# Substitutions in a minibinder against a YqaJ domain protein

The binder covers a stretch of target helices rich in leucine and aromatic side chains, together with neighbouring loops that offer exposed backbone and polar groups. The target is a YqaJ viral recombinase domain-containing protein from Eumetazoa, possibly a single domain of it.

Target sequence: MLKWGTMNECEGVRAFTTATQMQVHESGLWLSQTGLLGASPDGLVGSSAVLEVKCPYGAREMTISEALHIKGFCVSKEGEKFSLREEHPYWHQVQGQLHLTARETCYFVVWTTKDSVIIPIARDDNWQPNLLALEDFFKAHMLPKLALPK

Starting minibinder, 66 residues: MESLLELMREKGIMAFEDLAPAMLAGDDDDEDGEEFKKELEKMSEEEKELFEEAKEFAEKLFGKRR

Folding the sequences together gives this model.
Amino acid sequence: MLKWGTMNECEGVRAFTTATQMQVHESGLWLSQTGLLGASPDGLVGSSAVLEVKCPYGAREMTISEALHIKGFCVSKEGEKFSLREEHPYWHQVQGQLHLTARETCYFVVWTTKDSVIIPIARDDNWQPNLLALEDFFKAHMLPKLALPK
Amino acid sequence: MESLLELMREKGIMAFEDLAPAMLAGDDDDEDGEEFKKELEKMSEEEKELFEEAKEFAEKLFGKRR
């Protein structure tokens, strides 16, 4: 069956284009230099940014401010500023996208039926060593167990 | 191609779009984790074990960075 996020990704993209007047282009798949890691942002924005859209099912009938009360929700708020929690797996997905695309900013869109938020997230140069760690793990522990050509 | 899981099986590529939901799959209330679990149920036991190993590694790697 279709999942909620897939069904509504276009609504998040439309909210972004309406609010910012920026065009979004299809991304496709981006590979690390070794070809072992991949990222597929939901879109490209200009020459220096990517777009990633999340449509959380559990918050689908909430505003983002209401959704902040869900334990483990990916977004937090301090004062008037929404942020993607750095301990959340989505933050690491975003950094993976930014490093593999060599882009500077991810526009992280959280969309519900009640509202949306656009959170600009910068590429973190301190995150880069994680690429080597993930590639080493995948090469050493997963590839030998897959029946694939190298 | 509709599934990033097929990329891993066919090309040996670990996609971040699979890794993040795999890390969430242990949280019963997370919707991306629940959707990933449904896709994982369609996979062989070997593939399920591989994603569990990736999840454990990523949790160790990312959980120590603050």

All complexes here are models, and the binding outcomes drawn from them are predictions, not measurements. Each round modifies the incumbent, the best design so far, and is judged against it.

## Phe57→Lys

What happens when lysine replaces this aromatic residue in binder helix 4?

Predicted affinity falls sharply. Phe57 lies against target Ala133, Leu134 and Phe137, a nonpolar patch that probably cannot compensate for burying a charge. The variant cannot be placed reliably on the target, and Phe57 stays.

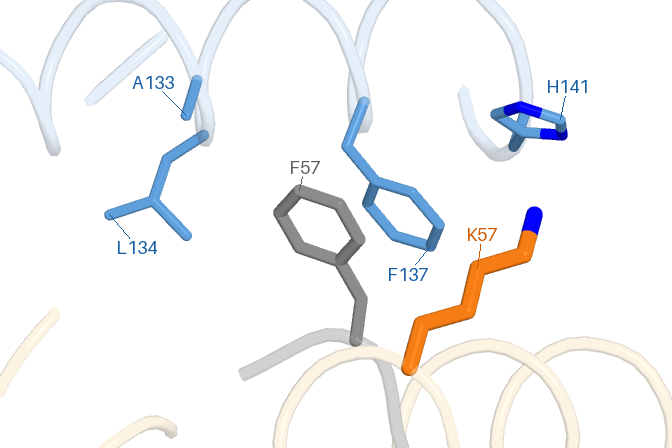
Phe57→Lys laid onto the incumbent's pose, with the old side chain gray, the new one orange, and target Ala133, Leu134, Phe137 and His141 blue. The close-ups each come from a single predicted structure, whose polar contacts are dashed; a bond that most other predictions lack is treated as absent in the text.

## Phe16→Leu

How does leucine compare with phenylalanine in binder helix 2?

The substitution is predicted to be neutral. Leucine keeps the backbone hydrogen bond to target Gly38 and the packing with Leu37, Gly96 and Leu100, but no longer reaches Gln93, Trp127, Leu131 or Leu134. Binder Glu17 also loses its hydrogen bond to target Gln97. Partial nonpolar filling of this pocket appears sufficient, though the incumbent keeps Phe16.

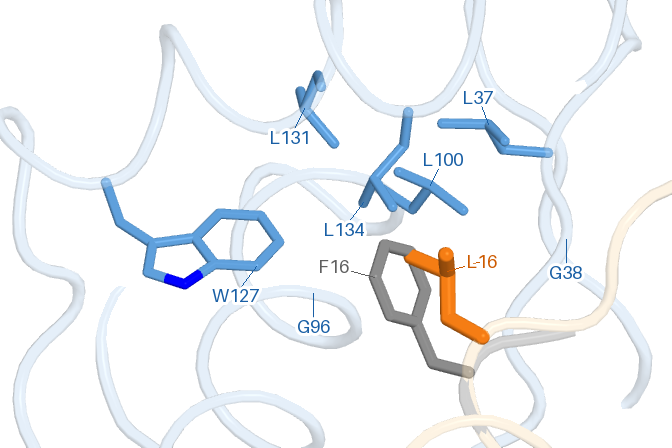
Phe16→Leu among target Leu37, Gly38, Gly96, Leu100 and Trp127.

## Glu35→Pro

What does proline do at this position in binder helix 3?

It is expected to hurt. Glu35 forms a salt bridge with target Lys3, whereas the variant's binding geometry is uncertain. Proline removes the charge and also lacks the amide hydrogen a helix uses, so backbone disruption is a plausible cause. Glu35 remains.

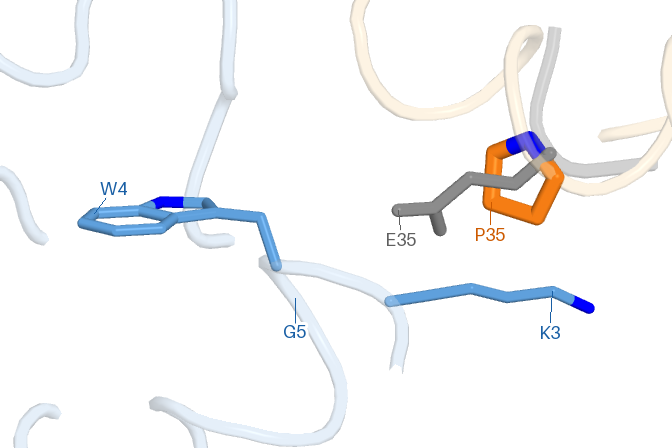
Glu35→Pro beside target Lys3, Trp4 and Gly5.

## Met14→Lys + Leu50→Arg

How does the binder respond to positive charges in the loop after helix 1 and in helix 4?

The pair brings a large predicted loss and is dropped. Met14 touches target Leu37, Phe138 and Met142, while Leu50 meets Met142, Lys145 and Leu146. No dependable complex emerges for the variant. Either charge could disturb this mostly hydrophobic surface, and their effects cannot be separated.

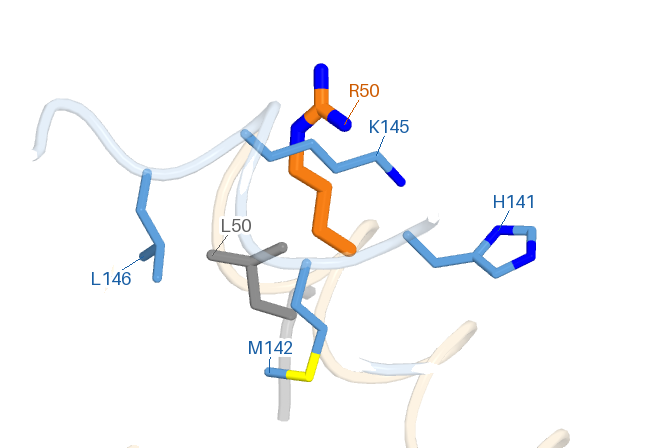
Leu50→Arg laid onto the incumbent's pose, near target His141, Met142, Lys145 and Leu146.

## Glu17→Gln + Glu35→Asp

What follows from neutralizing a glutamate in helix 2 and shortening another in helix 3?

The predicted effect is negative, so both glutamates stay. Glu17 hydrogen-bonds to target Gln97 and the Ser40 backbone, close to the like charge of Glu52. Glutamine might ease that repulsion yet weaken the bonds, while Asp35 might reach target Lys3 poorly. The variant's placement is uncertain, and neither substitution can be singled out.

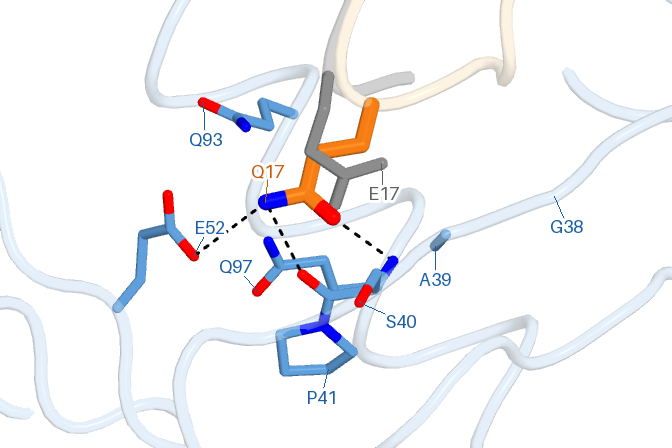
Glu17→Gln near target Ala39, Ser40, Glu52 and Gln97.

## Glu35→Tyr

What if binder position 35 carries an aromatic ring?

Predicted affinity is about unchanged, and Glu35 is retained. Tyrosine gives up the salt bridge but still rests against target Lys3. The charge pair therefore seems dispensable, which suggests that proline's problem lies in its backbone or in lost packing.

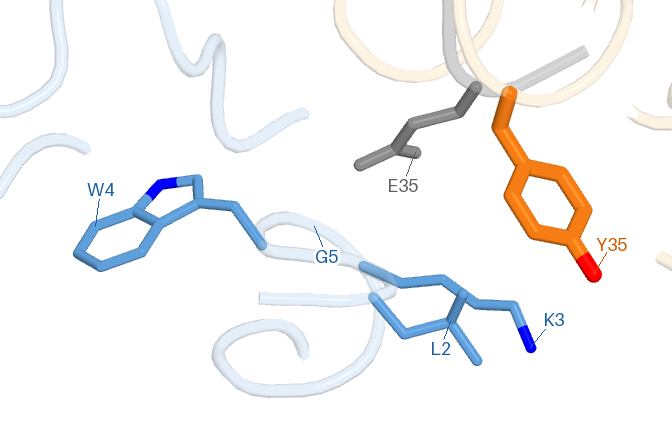
Glu35→Tyr beside target Leu2, Lys3, Trp4 and Gly5.

## Met8→Ile + Met14→Leu

How do branched side chains fare in place of the methionines in helix 1 and the following loop?

Together they give a predicted gain and enter the incumbent. Ile8 keeps target Leu146 but loses Phe138 and Met142 in this model. Leu14 also loses Met142, while preserving backbone hydrogen bonds to target Leu36 and Gly38 and packing with Leu37 and Phe138. Binder Glu17 no longer sits close to target Glu52. Less flexible side chains may cost less to immobilize, but this round credits neither substitution alone.

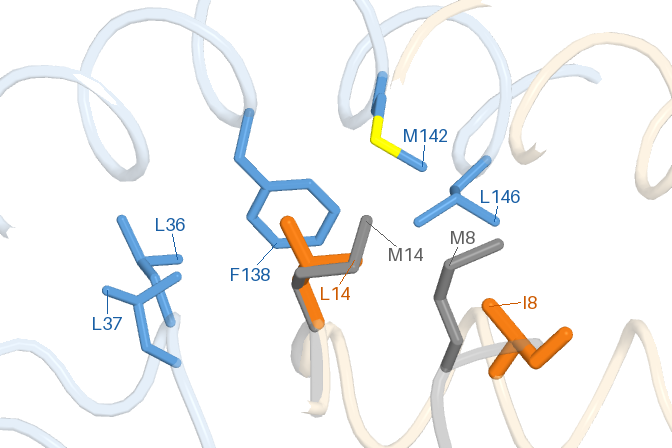
Met8→Ile + Met14→Leu with target Leu36, Leu37, Phe138, Met142 and Leu146.

## Phe16→Asn

What is the effect of a small amide at binder position 16?

It is predicted to be strongly deleterious, and the incumbent stands. Phe16 sits among target Leu37, Leu100, Trp127, Leu131 and Leu134, while the variant finds no well-defined position. Since the similarly sized leucine is tolerated, polarity is a likelier cause than lost volume.

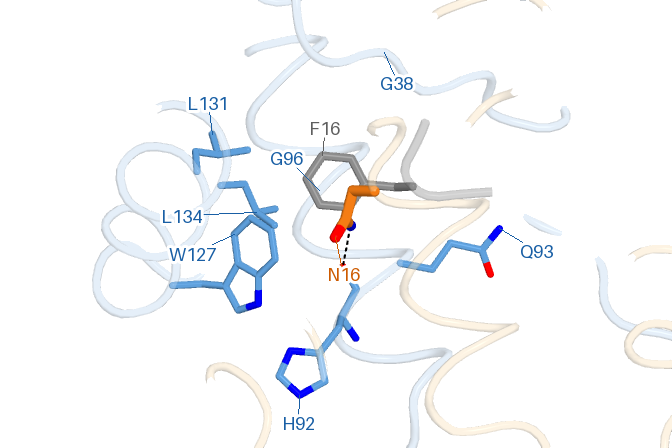
Phe16→Asn near target Gln93, Gly96, Trp127, Leu131 and Leu134.

## Phe16→His

And how does histidine's ring perform at the same site?

Again the predicted loss is large, with no trustworthy binding geometry. Histidine is flat like phenylalanine, but its nitrogens need hydrogen-bond partners when buried. The pocket apparently values hydrophobicity above ring shape, and Phe16 is kept.

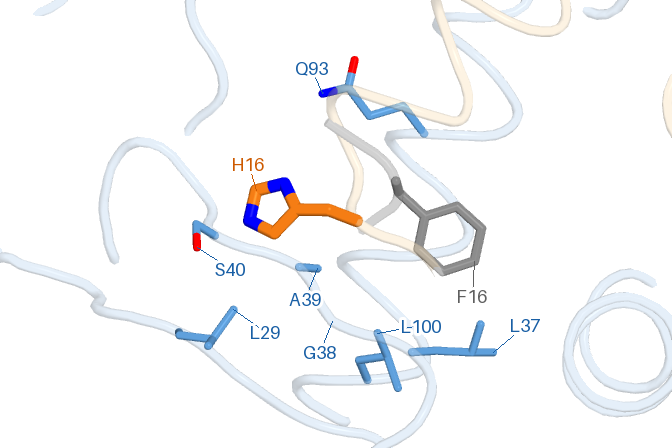
Phe16→His near target Leu37, Gly38, Gln93 and Leu100.

## Asp32→Ala

What comes of trimming this helix 3 aspartate to a methyl group?

Predicted affinity rises, and Ala32 is carried forward. The hydrogen bond to target Tyr90 gives way to a glancing contact, while binder Leu19 regains contact with target Leu134. Alanine favors helices and spares the cost of desolvating a carboxylate, which may outweigh the lost bond.

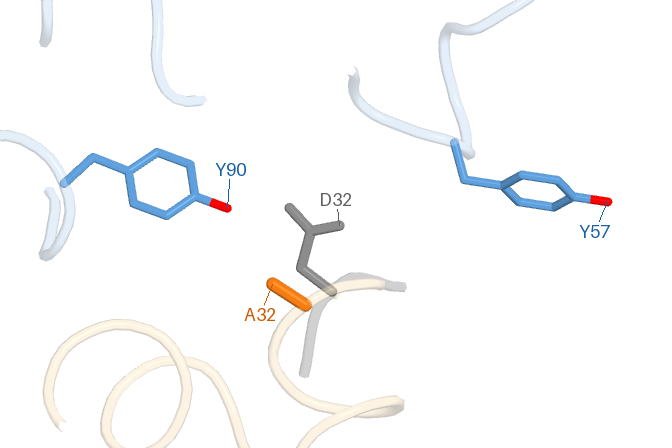
Asp32→Ala with target Tyr57 and Tyr90.

## Glu31→Pro

How does proline fare one residue earlier in helix 3?

The result is a predicted loss. In the incumbent, Glu31 lies against target Pro56 and Tyr57 and hydrogen-bonds to the backbone of Tyr57 and Gly58. Proline only grazes Tyr57 and Gly58, so it probably loosens the hold on this loop. Glu31 stays.

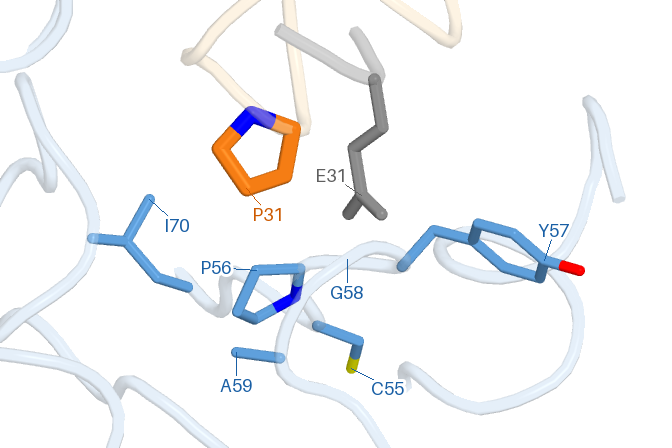
Glu31→Pro beside target Cys55, Pro56, Tyr57 and Gly58.

## Leu50→Glu

What does an acidic side chain do at this helix 4 position?

It is expected to hurt badly and is rejected. Leu50 contacts target Met142, Lys145 and Leu146, but glutamate keeps only Lys145, without forming a salt bridge. Binder Leu7 also loses target Leu29. Despite the nearby lysine, this site seems to depend on nonpolar packing.

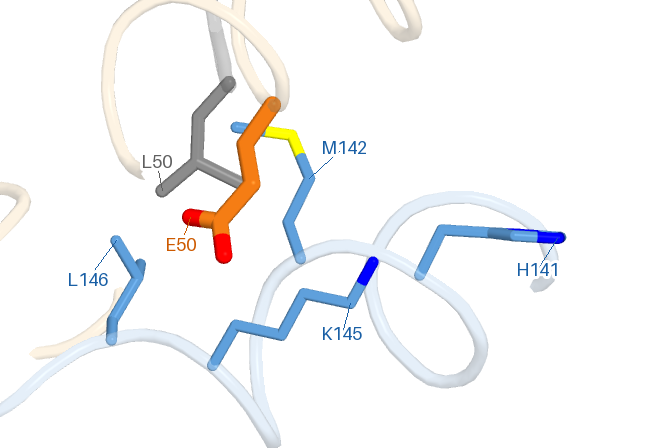
Leu50→Glu with target His141, Met142, Lys145 and Leu146.

## Ala54→Leu

What happens when the alanine one turn along helix 4 grows to leucine?

The predicted effect is positive, and Leu54 joins the incumbent. Alanine touches only target Met142, whereas leucine also reaches Phe137, plausibly filling spare hydrophobic space. Farther away, binder Arg65 gains contact with target Trp91 and a salt bridge to Asp124, which may contribute.

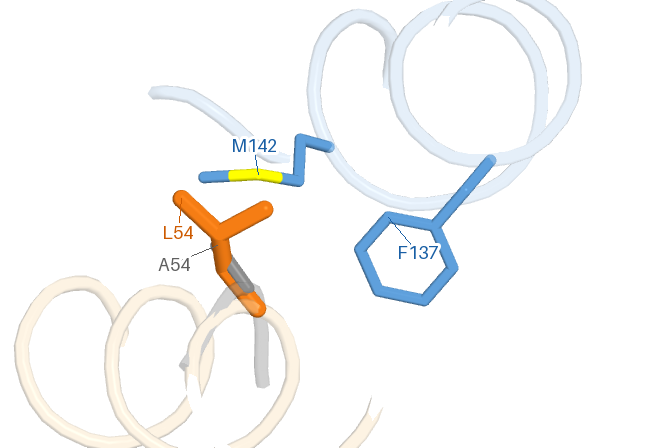
Ala54→Leu with target Phe137 and Met142.

## Met23→Leu

Does exchanging methionine for leucine matter in helix 2?

The predicted effect is negligible. Both side chains lean on target Pro89, which appears to accept either nonpolar shape. The incumbent retains Met23.

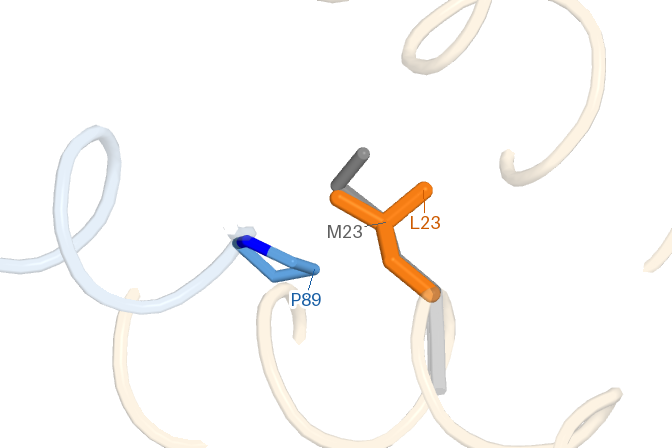
Met23→Leu beside target Pro89.

## Asp29→Asn + Glu56→Lys

What results from removing a charge in the loop before helix 3 and reversing one in helix 4?

The pair is predicted to be beneficial, and both are adopted. Neither position has a lasting target contact before or after, and binder Arg65 loses its packing with target Trp91, so the contacts do not explain the result. Reduced repulsion within this very acidic binder is one possibility, with each substitution's share unknown.

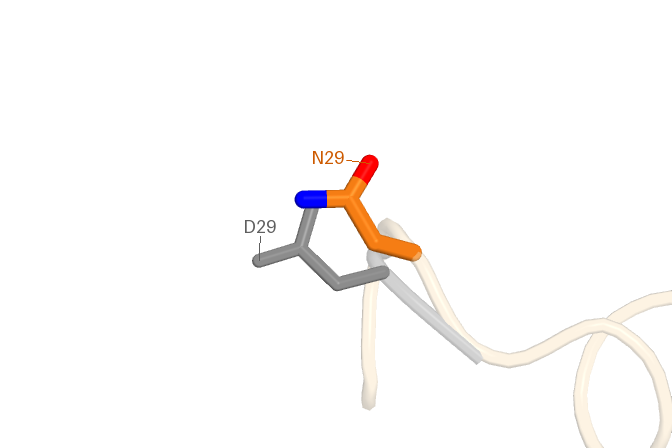
Asp29→Asn, with no target residue near enough to be drawn.

## Leu14→Met

What if this loop position returns to methionine while Ile8 remains?

Predicted affinity falls, so Leu14 stays. Methionine keeps the backbone bonds to target Leu36 and Gly38 and the packing with Leu37 and Phe138, and even adds Leu134. Contacts alone do not account for the loss, though flexibility might. The reversal isolates a preference for leucine in this incumbent, leaving Ile8's own contribution unknown.

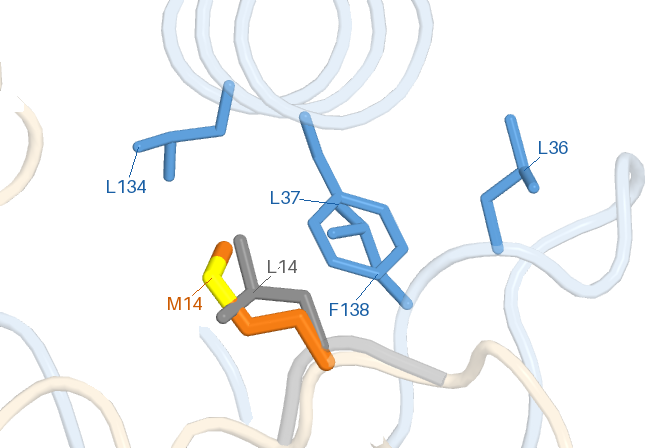
Leu14→Met with target Leu36, Leu37, Leu134 and Phe138.

## Glu34→Leu

How does a nonpolar replacement for this helix 3 glutamate fare?

It is predicted to be neutral and is not carried forward. Neither residue engages the target consistently, so leucine probably has little to bury. A new hydrogen bond from binder Asp30 to target Tyr90 brings no evident advantage.

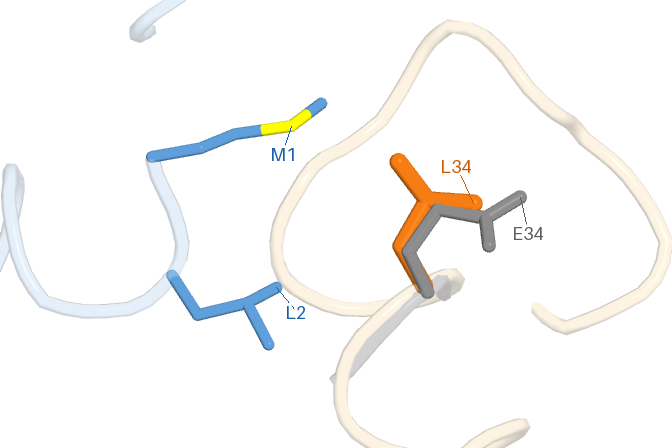
Glu34→Leu with target Met1 and Leu2.

## The final design and the target's preferences

The best design overall carries Met8→Ile + Met14→Leu + Asp29→Asn + Asp32→Ala + Ala54→Leu + Glu56→Lys. It shows a large predicted gain over the start, with a confidently modelled interface.

Final sequence: MESLLELIREKGILAFEDLAPAMLAGDDNDEAGEEFKKELEKMSEEEKELFEELKKFAEKLFGKRR

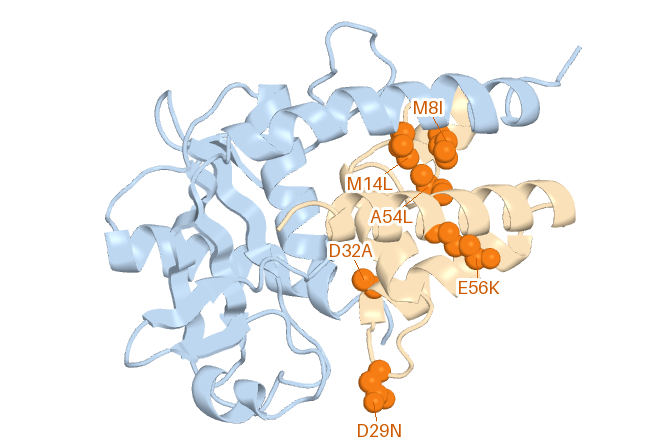
The final complex, with the target pale blue, the binder pale orange and side chains that differ from the start as orange spheres.

The predictions favor a hydrophobic centre. Binder position 16 suits phenylalanine or leucine in the pocket by target Leu37 and Leu100. Leucine is preferred at 14, where the binder's backbone pairs with target Leu36 and Gly38. Binder Leu50, Leu54 and Phe57 supply the nonpolar bulk that covers the target from Ala133 to Leu146.

Around that centre, the models favor keeping binder Glu31 by target Tyr57 and, more tentatively, Glu17 by target Ser40 and Gln97. They prefer alanine to aspartate at binder position 32, and the less acidic pairing of Asn29 and Lys56. Positions 23, 34 and 35 allow some variation. The predictions argue against proline at 31 or 35 and, most strongly, against polar side chains at 16 or charges at 50 and 57.